User: A tyrosine sits in a target loop, among proline, glycine and serine residues. What does a binder need to fit around it? The target is a group 2 late embryogenesis abundant protein from flowering plants.

Target: MCFLQSLVVNNFYVGEGSDSSGVPTKMLTLNGSLRMSVYNPATIFGIHVSSTPINLVYSEIPIATGQLKKYYQPRKSHRTVSMIIEGNKVPLYGAGSSLTFAQTGIVIPLTLKFEIRSRGNVVGKLVRTKHRRQISCPLVIDSSSSKPIKFKKNTCTYD

Starting binder, a helical miniprotein: SEEERQERRHRRLHRIAIRNTRRRLRSARRFLRRVARGGGSPRSARRRRRILRAQAREYIAVFRSPRVRERFPEESRELLRALRALRAAL

The predicted pose of the binder on its target:
């Protein structure tokens, strides 16, 4: 069982630039710390937890990516997992013109997307259970705010 | 190699730009039809036109670029024509 807790934005910048082929475009740089909680409710076995790449998406563009390091979660245990989500000078190719520039900064609507996976083992190395869950969380980053972005119970879709 | 990974990433991003441009064109045409019917406020319409002009300028720069035209010649030709027509209508 997995729930997103918060995203802390460490760095966020949008500027004019060009990609390596000389295409002029706004470029986005973002670094953030994502926290989530994982609970293994199983009474008799642990699980190996992994994920697909964790993407922050703006207008179908993956502007920042992170990775959950695969780990073992013991039976009946809770764990808070943290990782860096980052993108450096990501070209927006026109989509940057839709960004809202307020007097104090930039407001950008994003979606956090990934799939979390778990595999349970039973005595004797037999793989018994596999679970996958698609996670999609809409959020908004406001460059003028330093407050962590909290994921409320109803914010994310866990399919 | 790192160069090959970056090339694949850029190609993927250019495909996304094509889809985004088509979506924006559809939305812009819908907006212009609404304005022609007298919908919405004049102030809101002026703001939307300003945003659309900025979007069109940025997308034109993308599809005018030699590397993008080389990678997606038919799509670039199609979209440049449509974007320039949109700009003229704004």
């Amino acid at each position: 069982m997995c729930f997103l807790q918060s995203l802390v934005v460490n760095n966020f910048y949008v500027g004019e630039g060009s990609d390596s082929s000389g295409v002029p475009t706004k470029m986005l740089t973002l670094n953030g710390s994502l926290r989530m909680s994982v609970y293994n409710p199983a009474t008799i076995f642990g699980i190996h937890v992994s994920s697909t790449p964790i993407n922050l998406v703006y207008s179908e563009i993956p502007i920042a990516t992170g990775q959950l390091k695969k780990y073992y979660q013991p039976r009946k245990s809770h764990r808070t997992v943290s990782m860096i989500i980052e993108g450096n000078k990501v070209p927006l190719y026109g989509a940057g013109s839709s960004l809202t520039f307020a007097q104090t900064g930039i407001v950008i609507p994003l979606t956090l997307k990934f799939e979390i996976r778990s595999r349970g083992n039973v005595v004797g190395k037999l793989v018994r259970t596999k679970h996958r869950r698609q996670i999609s969380c809409p959020l908004v980053i406001d460059s003028s705010s330093s407050k962590p972005i909290k994921f409320k119970k109803n914010t994310c879709t866990y399919d | 190699s790192e160069e090959e990974r970056q090339e694949r990433r850029h190609r993927r991003l250019h495909r996304i730009a094509i889809r985004n441009t088509r979506r924006r064109l559809r939305s812009a045409r819908r907006f212009l039809r609404r304005v022609a019917r007298g919908g919405g406020s004049p102030r809101s319409a002026r703001r939307r036109r300003r945003i659309l002009r900025a979007q069109a300028r940025e997308y034109i720069a993308v599809f005018r670029s030699p590397r993008v035209r080389e990678r997606f010649p038919e799509e670039s030709r199609e979209l440049l024509r449509a974007l320039r027509a949109l700009r003229a209508a704004l």

Expert: That loop residue is the target's Tyr93, touched at the start by the binder's Leu13, His14 and Val62. All structures and binding changes here are computed, with nothing measured in a laboratory. Each mutant is compared with the parent sequence, the best binder up to that point.

User: Is predicted binding better after Ala17Val/Val62Leu, or not?

Expert: It's worse. In the parent, Ala17 on helix 1 grazes the target's Tyr93, and Val62 on helix 2 rests against its Val23 and Tyr93. Both replacements add bulk and may crowd the ring, but the mutant cannot be placed reliably, so the cause is uncertain.

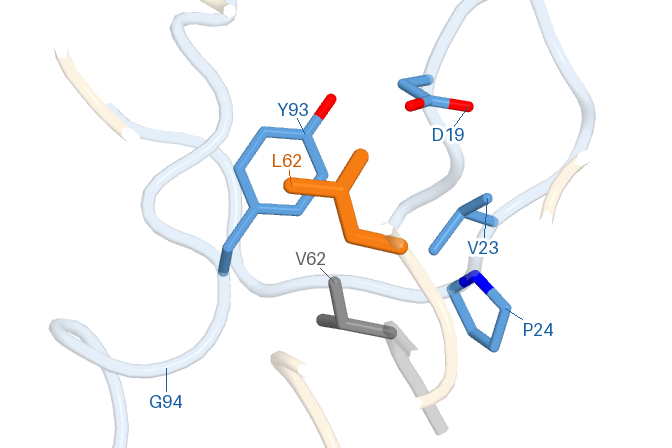
Val62Leu near the target's Val23 and Tyr93, with the old side chain gray, the new orange and target residues blue. Dashes in these pictures mark polar contacts in a single prediction; a bond that most other predictions lack is treated as absent in the text.

User: Which direction does predicted binding move with Ile51Leu/Gln55Ile, in helix 2?

Expert: Upward. Leu51 reaches the target's Phe101, whereas Ile51 has no steady partner. Ile55 keeps Gln55's contact with target Ser97 but gives up its hydrogen bond to Ser98. Added hydrophobic contact may outweigh that loss. Both replacements enter the parent sequence.

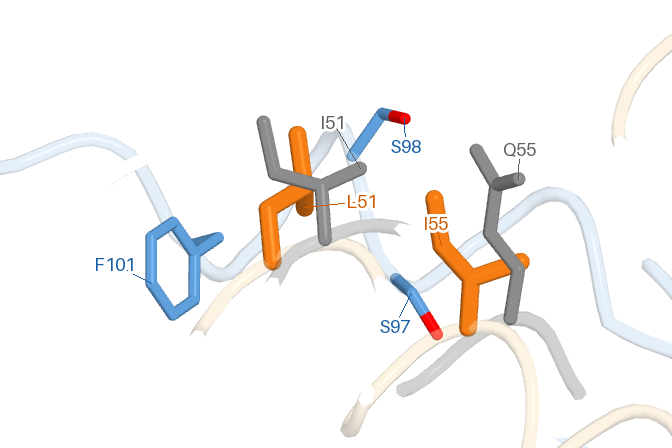
Ile51Leu/Gln55Ile with the target's Ser97, Ser98 and Phe101.

User: Give a verdict on Arg23Lys/Ser65Met: tighter, looser or the same?

Expert: Much looser, by prediction, with no trustworthy bound arrangement. The parent's Arg23 forms a salt bridge with target Glu60, and its loop residue Ser65 touches target Val23. Lysine's shorter reach or methionine's bulk could be responsible.

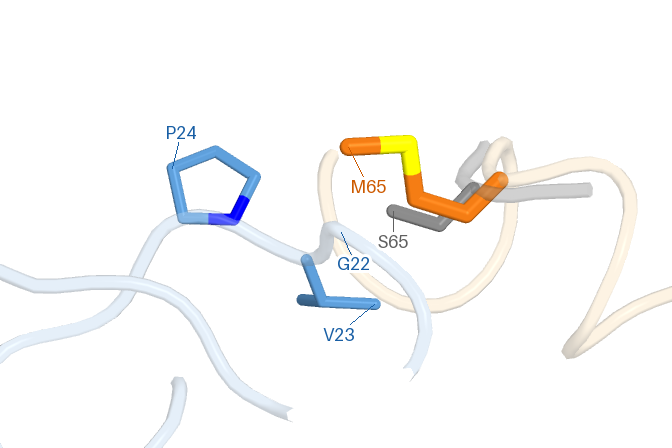
Ser65Met beside the target's Gly22, Val23 and Pro24.

User: Does Ser65Ala improve binding?

Expert: No, the prediction is about unchanged. Alanine touches the target's Val23 just as serine does, suggesting the hydroxyl is dispensable. The parent stays.

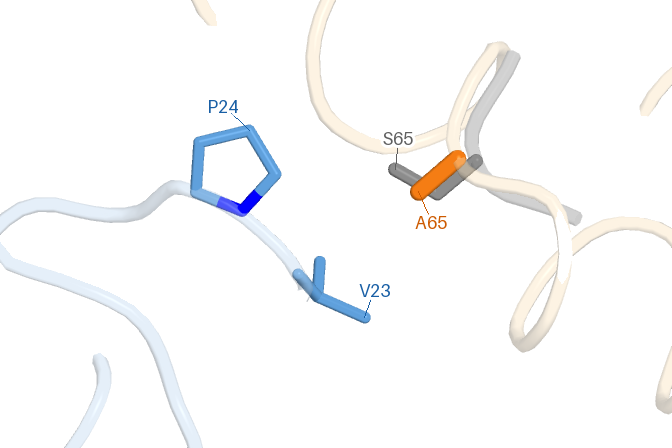
Ser65Ala with the target's Val23 and Pro24.

User: Which way does binding go with His10Asn/Arg50Ala?

Expert: Up, in the prediction. Asn10 on helix 1 keeps histidine's hydrogen bond to target Ser20 but drops the one to Ser21. Ala50 settles against target Phe101, which arginine only brushes. The binder's Leu13 also gains contact with target Pro91, and its His14 hydrogen-bonds to Tyr93. The helices may seat better, though neither replacement can take sole credit. Both carry forward.

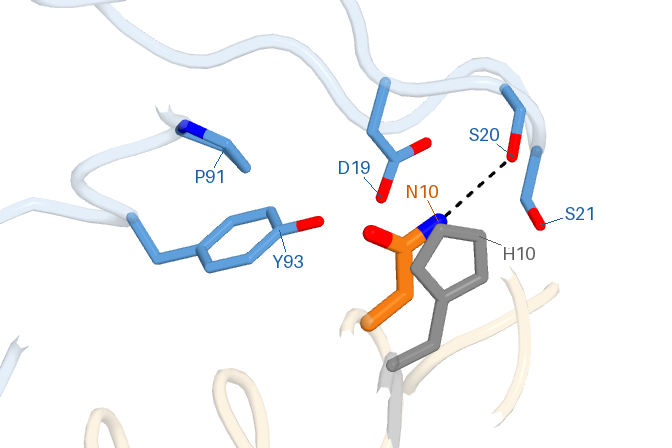
His10Asn near the target's Asp19, Ser20 and Ser21.

User: Tighter, looser or the same with Ser44Glu?

Expert: About the same, as modelled. Neither residue at this helix 2 position holds a target contact. The binder's Arg47 gains hydrogen bonds to target Thr104, without apparent benefit.

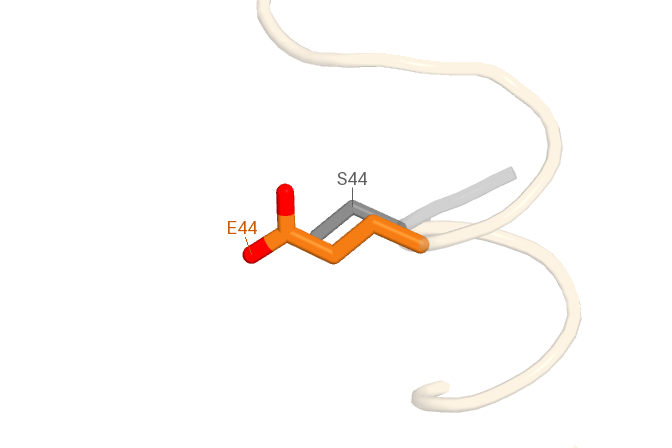
Ser44Glu, with no target residue close enough to draw.

User: Is binding better after Tyr59Phe?

Expert: No, it's predicted to be worse. Both rings lie against the target's Tyr93 and Gly94 from helix 2, so the contacts don't explain the drop. Tyrosine's hydroxyl, the only chemical difference, seems to matter.

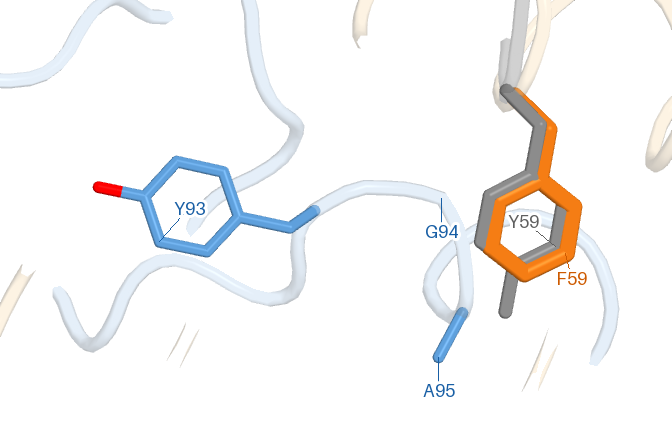
Tyr59Phe with the target's Tyr93, Gly94 and Ala95.

User: Where does Leu13Phe/Leu51Ile take predicted binding?

Expert: Sharply downward. Phe13 keeps leucine's contacts with the target's Pro91 and Tyr93 and adds Ile61, Pro62 and Val90, while Ile51 still touches target Phe101. But the binder's Ala54 and Glu58 lose hydrogen bonds to target Ser97. The larger ring may lever helix 2 out of position, although Ile51 could contribute.

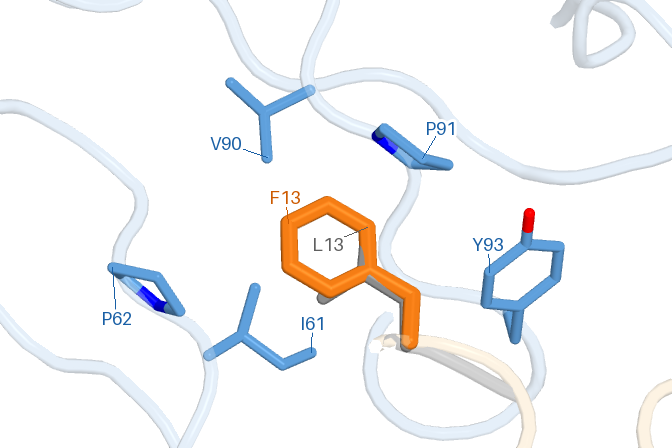
Leu13Phe among the target's Ile61, Pro62, Val90, Pro91 and Tyr93.

User: What is the verdict on His14Leu?

Expert: Tighter, by prediction. His14 on helix 1 hydrogen-bonds to the target's Asp19 and Tyr93, whereas leucine simply lies against Tyr93. A nonpolar neighbour may suit that ring better, since burying it costs less than stripping water from histidine. The binder's Arg9 gains hydrogen bonds to the backbone of target Asn88 and Lys89. Meanwhile Asn10 lets go of target Ser20, and Ala50 and Leu51 leave target Phe101. Leu14 joins the parent sequence.

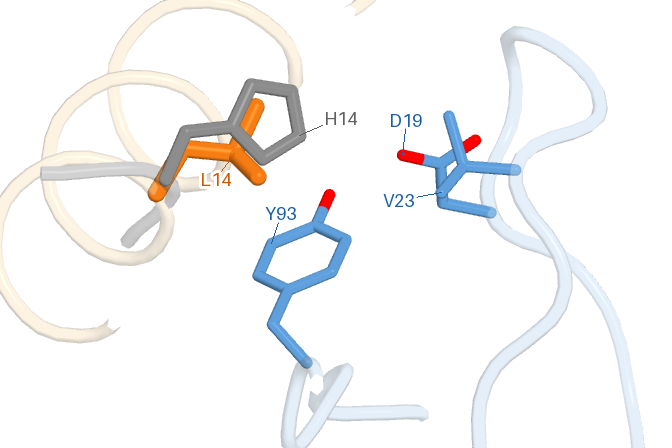
His14Leu with the target's Asp19, Val23 and Tyr93.

User: Is binding better with Ser65Ala/Arg67Tyr, or not?

Expert: Not better; the prediction hardly moves. Ala65 retains contact with target Val23. Tyr67 on helix 3 touches target Ser21, as arginine does, and reaches Val23 too, but the extra coverage brings no clear advantage.

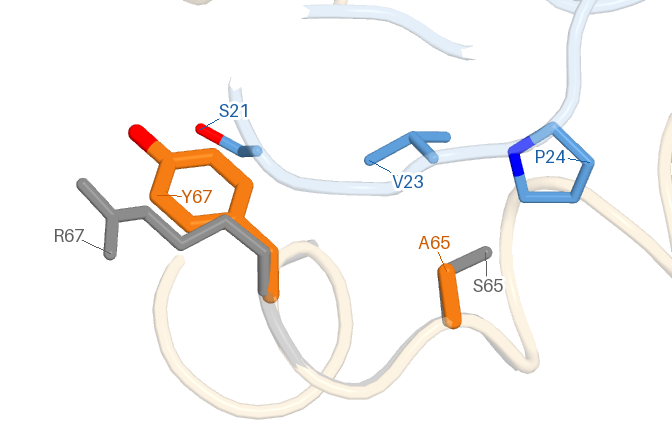
Ser65Ala/Arg67Tyr with the target's Ser21, Val23 and Pro24.

User: Which direction for Glu58Gln/Tyr59Leu?

Expert: Downward, as computed. Gln58 still hydrogen-bonds to target Ser97 and removes the charge clash with target Glu16, but sacrifices the salt bridge to target Lys26. Leu59 keeps target Gly94 and loses Tyr93. The binder's Arg24 also releases target Ser98. Any of these losses could matter.

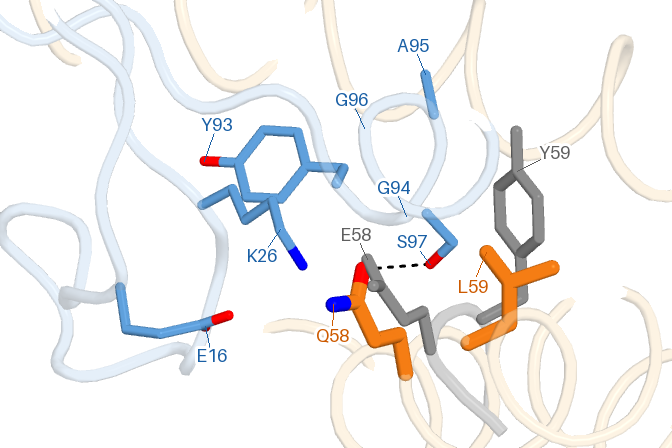
Glu58Gln/Tyr59Leu near the target's Glu16, Lys26, Tyr93, Gly94 and Ser97.

User: And Asn10Trp/Val62Pro: tighter, looser or the same?

Expert: Looser, the prediction says. Trp10, like asparagine, only skims the target around Asp19 and Tyr93. Pro62 keeps target Tyr93 and adds Val23, but proline may distort helix 2. The binder's Leu13 loses Tyr93, and Arg9 loses its hydrogen bonds to the target backbone, suggesting helix 1 shifts.

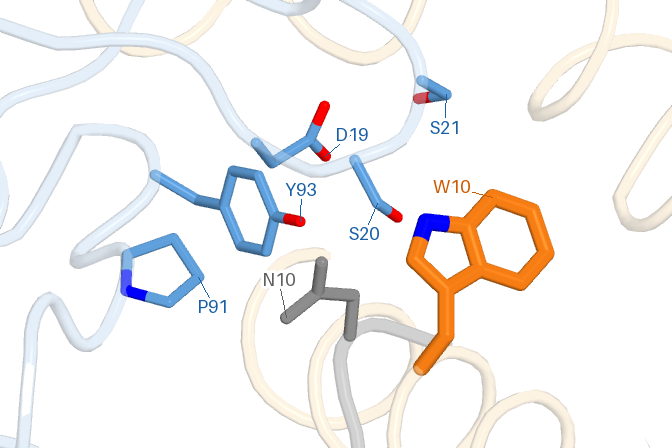
Asn10Trp near the target's Asp19, Ser20, Ser21 and Tyr93.

User: Does Ser44Glu/Arg67Tyr bind better?

Expert: No, predicted binding is about level. Position 44 still has no steady partner, and Tyr67 again adds target Val23 to the Ser21 contact.

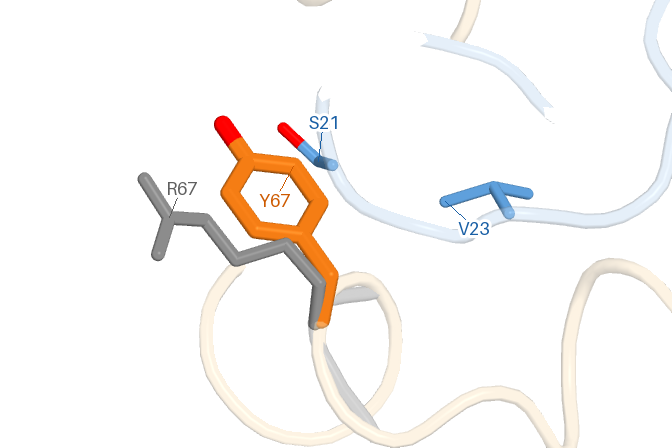
Arg67Tyr with the target's Ser21 and Val23.

User: Which way does Arg67Tyr move binding on its own?

Expert: Nowhere; the prediction stays about flat. Tyr67 and the binder's Val62 both gain contact with target Val23, so more packing there appears to offer little. The parent keeps Arg67.

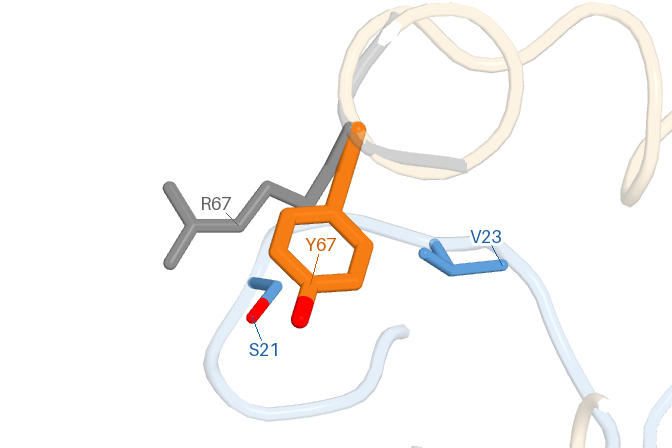
Arg67Tyr beside the target's Ser21 and Val23.

User: Your verdict on Arg64Glu?

Expert: Much the same predicted binding. Neither side chain at this end of helix 2 engages the target steadily, which probably explains why reversing the charge is tolerated.

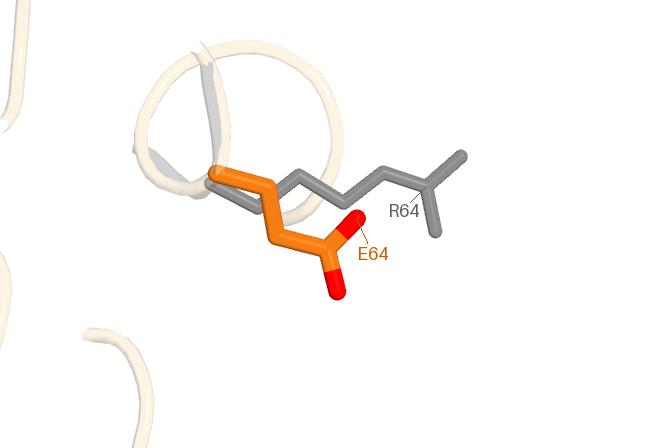
Arg64Glu, with no target residue near enough to show.

User: Is binding better after Arg24Thr/Val68Phe?

Expert: It's worse, by prediction. Short Thr24 on helix 1 loses arginine's hydrogen bond to target Ser98. Phe68 on helix 3 merely grazes target Val23, where valine sits snugly. Arg9 also loses its hold on the target backbone, and gains such as Leu51 returning to target Phe101 evidently don't compensate.

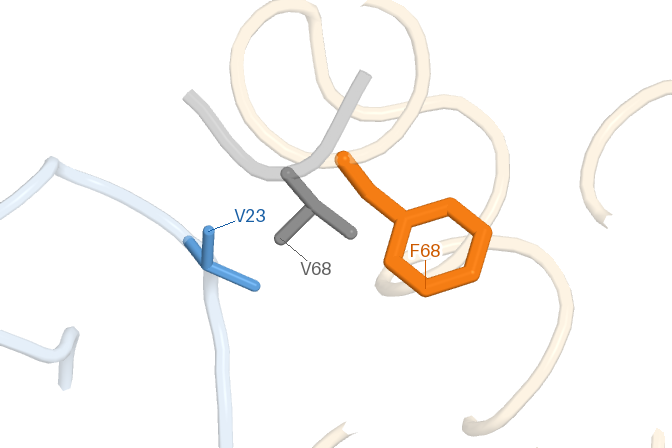
Val68Phe beside the target's Val23.

User: Which direction does binding take with Glu58Phe/Val62Ile?

Expert: Steeply down, in the prediction, and the mutant's placement is unreliable. Phenylalanine cannot reproduce Glu58's salt bridge with target Lys26 or its hydrogen bond to the Ser97 backbone. Isoleucine may also crowd target Tyr93, which Val62 touches. Their effects can't be separated.

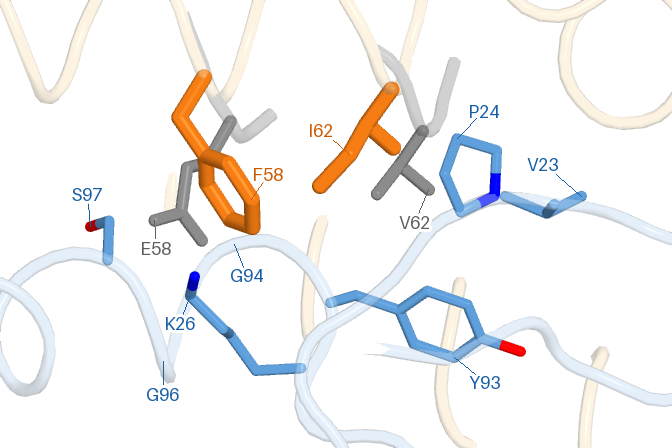
Glu58Phe/Val62Ile near the target's Val23, Lys26, Tyr93 and Ser97.

User: Which design is best overall?

Expert: His10Asn/His14Leu/Arg50Ala/Ile51Leu/Gln55Ile, predicted to bind far better than the start, with a confidently modelled interface.

Final binder: SEEERQERRNRRLLRIAIRNTRRRLRSARRFLRRVARGGGSPRSARRRRALLRAIAREYIAVFRSPRVRERFPEESRELLRALRALRAAL

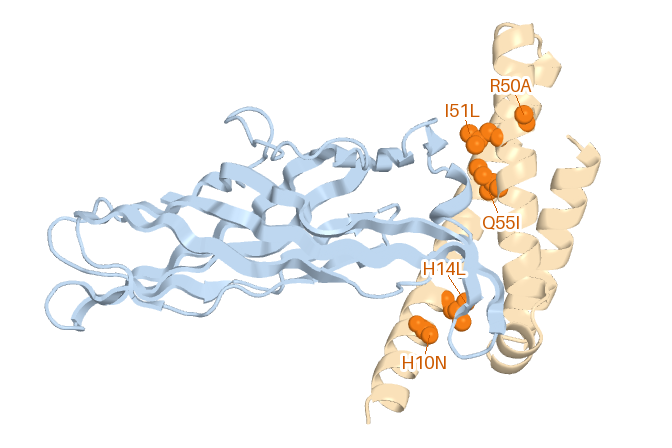
The final complex, target pale blue and binder pale orange, with side chains that differ from the start as orange spheres.

User: So what does this target want?

Expert: The predictions favor surrounding its Tyr93 with moderately sized nonpolar side chains, the binder's Leu13, Leu14 and Val62, plus Tyr59. Leucine over histidine at 14 and tyrosine over phenylalanine at 59 are the clearest preferences, each shown by a lone replacement. The binder's Ile16 covers target Glu60 and Ile61, and its Val68 meets target Val23.

Polar contacts frame that patch. The binder's Arg19 and Arg23 pair with target Glu60, and its Glu58 with target Lys26. Its Arg9 and Asn20 hydrogen-bond to target backbone, and its Arg24 to target Ser98. Asn10, Ala50, Leu51 and Ile55 arrive in favorable pairs, but have no firm final contacts, so their individual roles are uncertain.

Binder positions 44, 64 and 67 tolerate the replacements tried, and 65 accepts alanine. The predictions argue against extra bulk at 13, 62 or 68, proline at 62, and replacing Arg23, Arg24 or Glu58, though all those warnings rest on paired replacements.